# Designing a minibinder against an SRPBCC domain protein

The target is an SRPBCC domain-containing protein from Labedella, and the sequence used here may represent a single domain of it. The site of interest spans short helical segments, strands and loops, and mixes aromatic, aliphatic and charged side chains.

Target sequence: MPDVILTRRLDAPRDLVWRACTDPATFAAWFWPPRLEPRYVLDARVGGSWRVESPVALMAVGGVFAVVSPPELLVYSWRWDGEQEESRVELRLVPARERSTLLELTHTGISTDETAADLRQGWNDYLDRLPAALSERDG

The binder is a helical minibinder of 74 residues.

Starting binder sequence: NDEDEEELEEFQEDLEEILKDIKKNAKKLQKLILKIRKKLAEGTMSPETTEKTRKFFAEVNRVNRLYLFRLADQ

All structures and outcomes below come from a structure prediction model, so real binding may differ. Each design makes one change to the working design, the best found up to that point, and is compared with it. At the outset, the model cannot place the binder on the target with confidence.

## The binder's second and third helices

R65M, in the third helix, gives a predicted loss. It replaces a positive charge with a flexible nonpolar side chain. The binder's placement is uncertain with either residue, so no contact can account for the result.

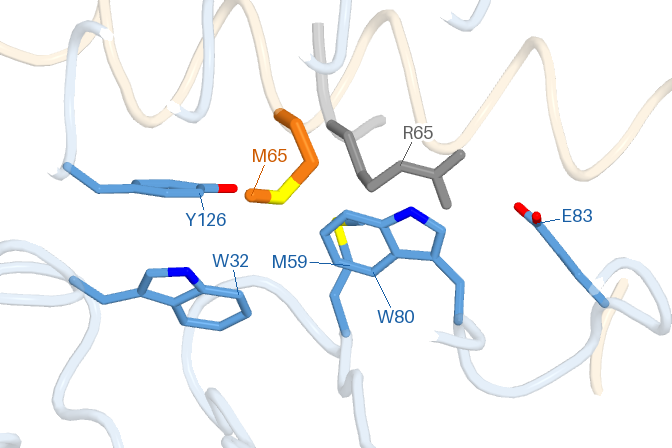
R65M near target Trp80, Glu83 and Tyr126, with the old side chain in gray, the new one in orange and target residues in blue. These views use one predicted model apiece and draw its polar contacts as dashes; a bond that most other predictions lack is treated as absent in the text.

A predicted loss also follows N64G. Glycine removes a polar side chain and generally destabilizes helices, either of which could matter, but neither version has a dependable interface to inspect.

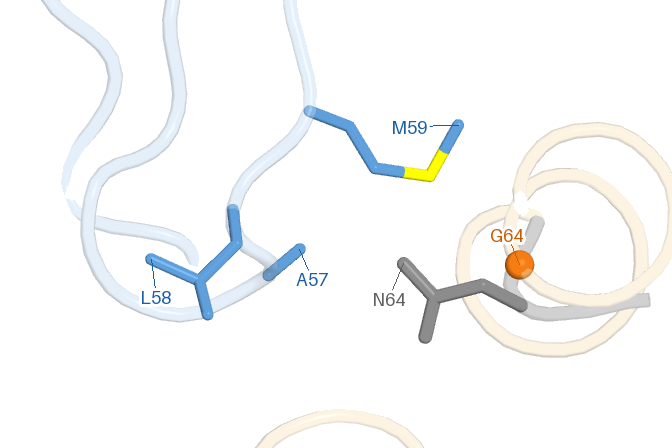
N64G with target Ala57, Leu58 and Met59.

L66K leaves the prediction essentially unchanged. Trading leucine for a charged lysine does not settle the binder on the target, and Leu66 stays.

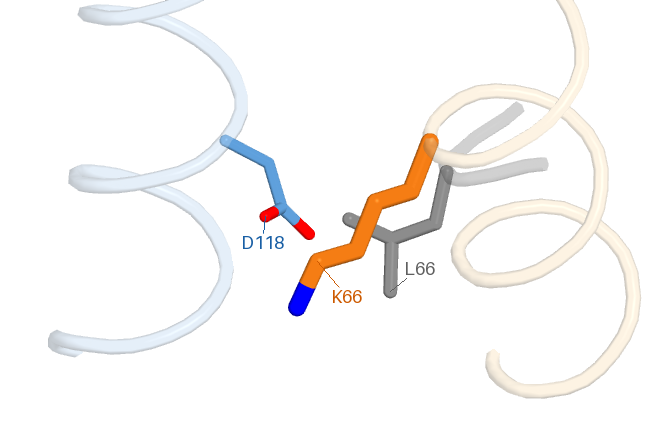
L66K with target Asp118.

R37A, in the second helix, likewise makes no appreciable predicted difference. With the binding mode still unresolved, this says little about what the arginine could do in a formed interface.

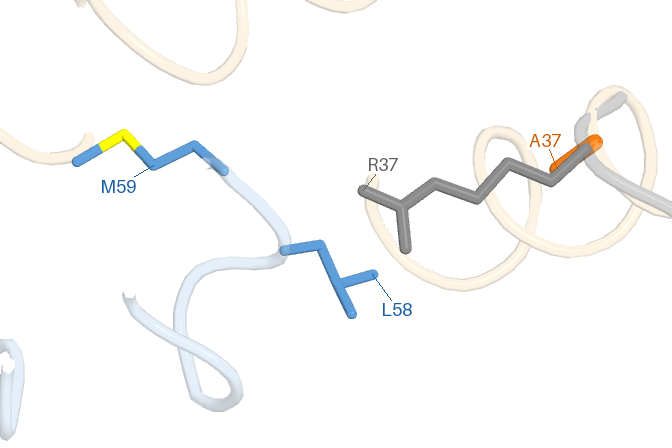
R37A with target Leu58 and Met59.

L68N produces a large predicted gain and becomes the working design. The binder now has a defined position, in which Asn68 rests against target Ala57 and Met59 and forms a backbone hydrogen bond with target Arg35. A backbone bond does not require asparagine, so the advantage may lie in a compact polar side chain fitting this spot better than branched, nonpolar leucine. That remains an inference, since there are no reliable leucine contacts for comparison.

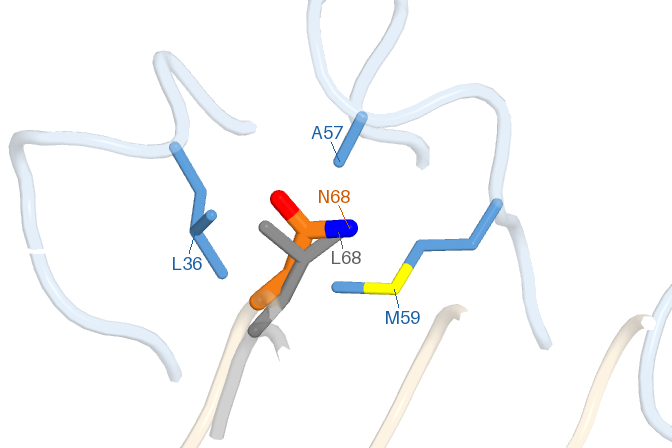
L68N with target Leu36, Ala57 and Met59.

## Contacts around target Leu58 and Gln121

With Q30M, the predicted outcome holds level. Binder Gln30 lies against target Leu58 and hydrogen-bonds to the backbone of target Val56, whereas methionine keeps only the Leu58 contact. Either the bond is worth little or the more hydrophobic side chain compensates for it. Gln30 is retained.

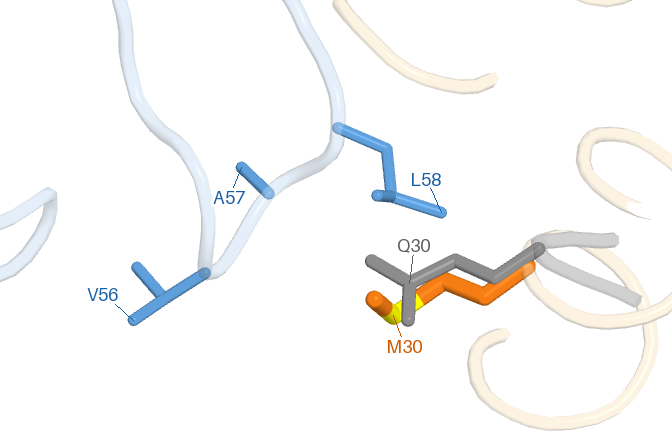
Q30M with target Val56, Ala57 and Leu58.

R70Y brings a predicted gain and is carried forward. Both arginine and tyrosine lean on target Gln121, so the contact partner alone does not explain the difference. A flat, relatively rigid ring may offer the glutamine a better surface than a flexible charged chain does.

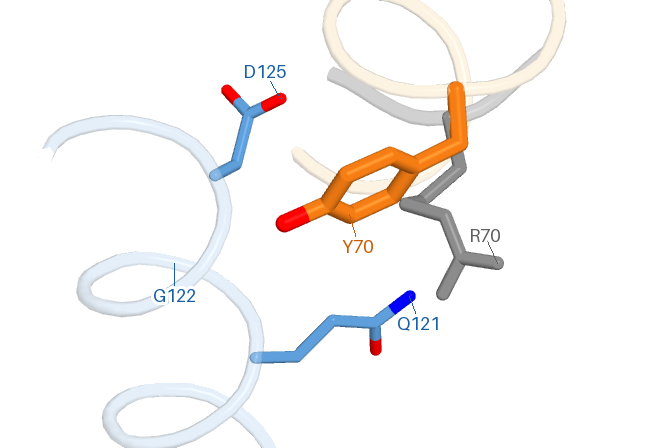
R70Y with target Gln121, Gly122 and Asp125.

## Facing the target's acidic residues and the Asp81–Gln84 loop

R62Q results in a predicted loss. Binder Arg62 forms salt bridges with target Glu114 and Asp118, while neutral glutamine touches both but cannot pair with their charges. New contacts appear elsewhere, including a salt bridge from binder Arg65 to Asp118, yet they do not make up the difference. This acidic patch appears to favor a positive charge at position 62.

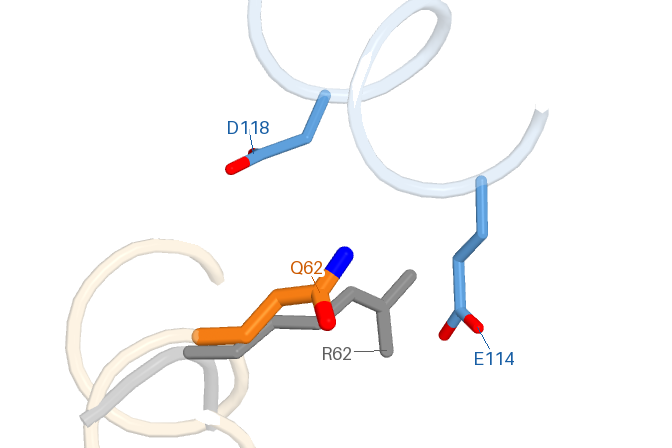
R62Q with target Glu114 and Asp118.

E59D is neutral in the prediction and is not adopted. Binder Glu59 sits near the similarly negative target Glu114, and the shorter aspartate has no persistent contact with the target. Any relief from repulsion may be small, or offset by binder Arg62 no longer packing against target Asp118.

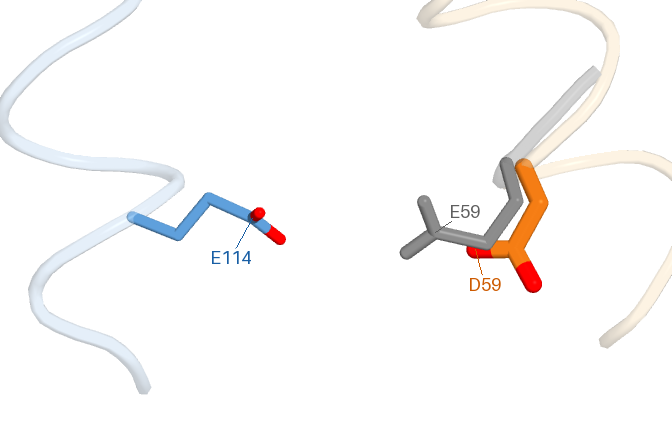
E59D with target Glu114.

N61P causes a large predicted loss. Binder Asn61 only grazes target Asp81, Gly82 and Glu83, and proline grazes Glu83 alone, so the direct contacts change little. Proline, however, lacks the backbone NH that a helix needs, and probably distorts the third helix. Consistent with this, binder Arg54 loses its contact with target Gln84, binder Phe57 with target Gly82, and binder Arg37 its hydrogen bond to the backbone of target Leu58.

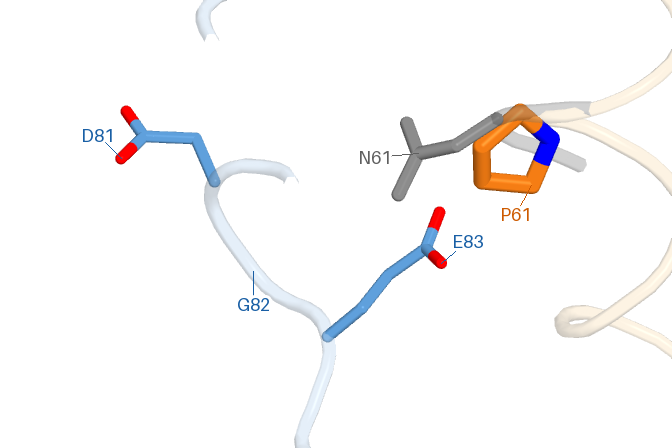
N61P with target Asp81, Gly82 and Glu83.

F57S comes out about even in the prediction. The phenylalanine ring lies against target Gly82, which serine scarcely reaches. Other contacts shift in both directions: binder Asn61 gains a hydrogen bond to target Glu83, for example, while binder Phe69 loses contact with target Tyr126. The ring seems dispensable, but its removal offers no advantage, and Phe57 stays.

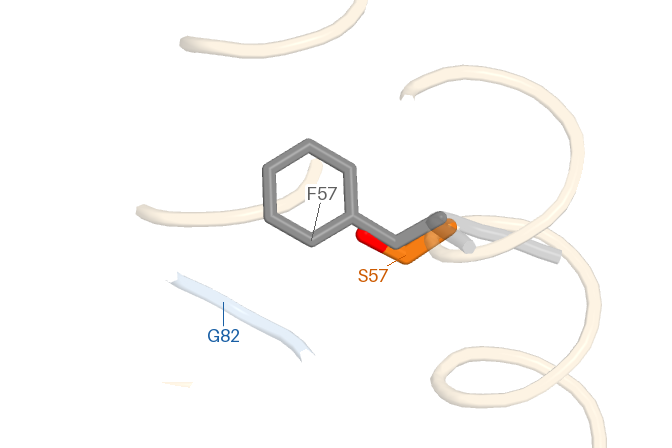
F57S with target Gly82.

K55G yields neither a predicted gain nor a loss. Neither residue engages the target consistently, and although binder Arg62 stops packing against target Asp118, there is no evident cost. Lys55 is kept.

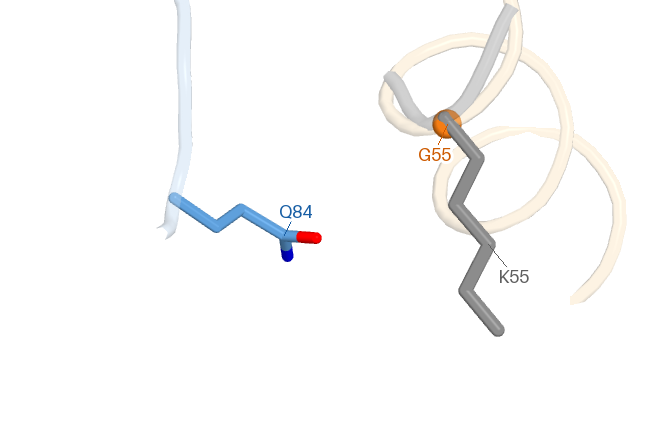
K55G with target Gln84.

## Aromatic positions along the third helix

Y70K leads to a predicted loss. Lysine still contacts target Gln121, but binder Arg62 loses its salt bridge with target Glu114 and binder Phe69 loses contact with target Pro33, against a new contact between binder Asn68 and target Leu36. Both flexible, positive residues tried at position 70 fare worse than tyrosine, which suggests that the ring helps seat this end of the helix.

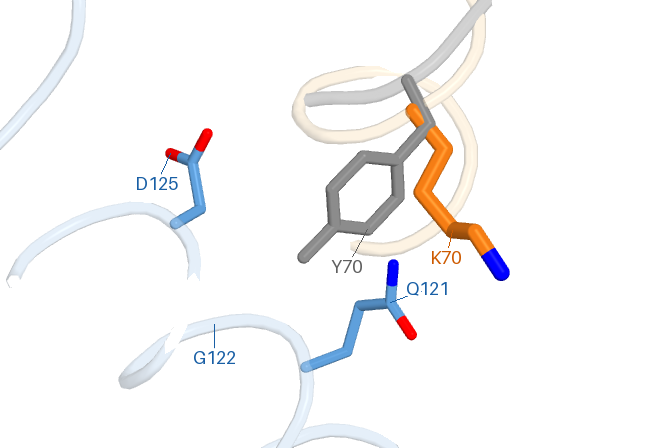
Y70K with target Gln121, Gly122 and Asp125.

For F69K, the predicted loss is large. Binder Phe69 nestles among target Trp32, Pro33, Leu36, Met59 and Tyr126, and makes a backbone hydrogen bond with target Arg35. With lysine, the model can no longer position the binder reliably. The likely reason is that this largely hydrophobic pocket loses its ring and is offered a charge that is costly to bury.

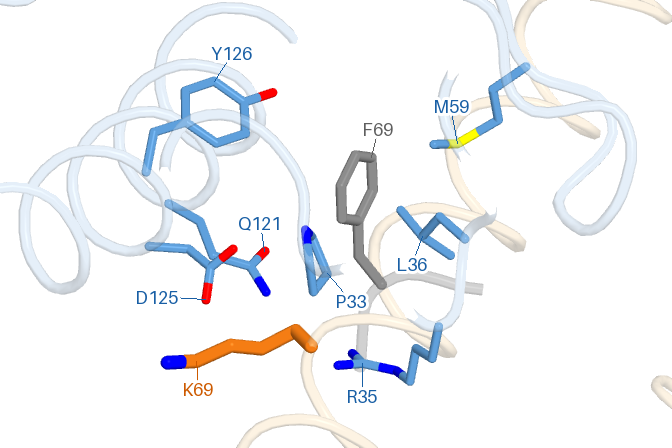
F69K with target Pro33, Leu36, Met59 and Tyr126.

F56L gives a large predicted gain and enters the working design. Neither residue at position 56 has a lasting contact with the target. Elsewhere, binder Ile33 gains a contact with target Leu58, while binder Arg54 loses target Gln84 and binder Arg65 loses target Met59. These shifts do not explain a gain of this size. Leucine may alter how the binder's own helices fit together, but that is conjecture.

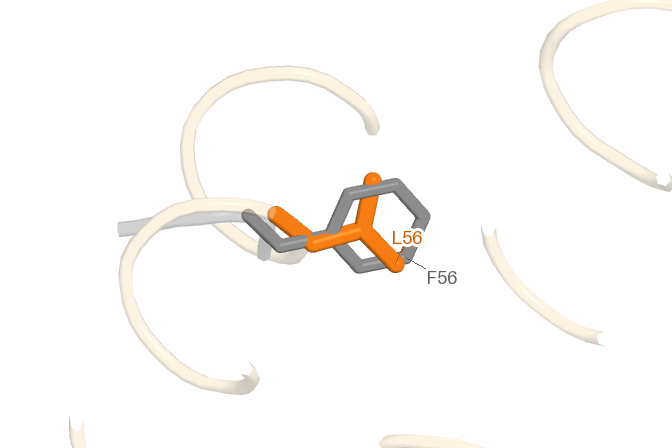
F56L, with no target residue near enough to be drawn.

F69Q registers a predicted loss. Glutamine hydrogen-bonds to target Tyr126, and binder Arg65 regains its contact with target Met59, but the phenylalanine's pocket contacts and backbone bond with target Arg35 disappear. As with lysine, a polar side chain appears to be a poor substitute for the ring, even when it finds a bonding partner.

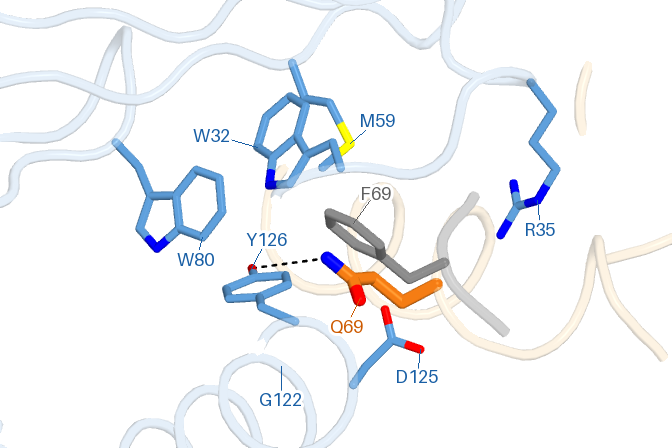
F69Q with target Trp32, Met59, Trp80 and Tyr126.

## The assembled interface

The best design combines L68N, R70Y and F56L. It represents a large predicted gain over the starting binder, and its interface is modelled with confidence.

Final binder sequence: NDEDEEELEEFQEDLEEILKDIKKNAKKLQKLILKIRKKLAEGTMSPETTEKTRKLFAEVNRVNRLYNFYLADQ

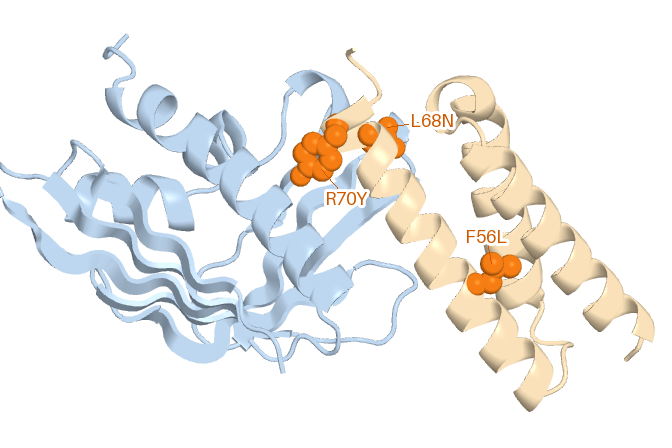
The final complex, with the target in pale blue, the binder in pale orange and the side chains that differ from the start as orange spheres.

## What the target wants from a binder

The predictions favor an interface centered on binder positions 68 to 70. Position 69 calls for a large hydrophobic side chain such as phenylalanine, filling the pocket of target Trp32, Pro33, Leu36, Met59 and Tyr126. At 68, asparagine is preferred to leucine beside target Leu36, Ala57 and Met59. At 70, tyrosine is favored, lying against target Gln121 and, in the final model, hydrogen-bonding to the backbone of Gln121 and Gly122.

Around this center, the predictions favor positive Arg62 opposite target Glu114 and Asp118. Binder Arg65 contacts target Trp80 and pairs with Glu83, and binder Asn64 bonds to the backbone of target Ala57. Both seem worth keeping, although they were varied only while the placement was uncertain. Binder Asp73 pairs with target Arg35, and binder Gln30, Ile33, Leu34 and Arg37 gather around target Leu58, but none of these is shown to be essential. Away from the target, leucine is favored over phenylalanine at 56, while positions 30, 55, 57 and 59 tolerate the substitutions tried.

The predictions argue against a charged or polar side chain at 69, a flexible positive one at 70, removal of the charge at 62, and proline at 61 within the helix that carries most of the interface.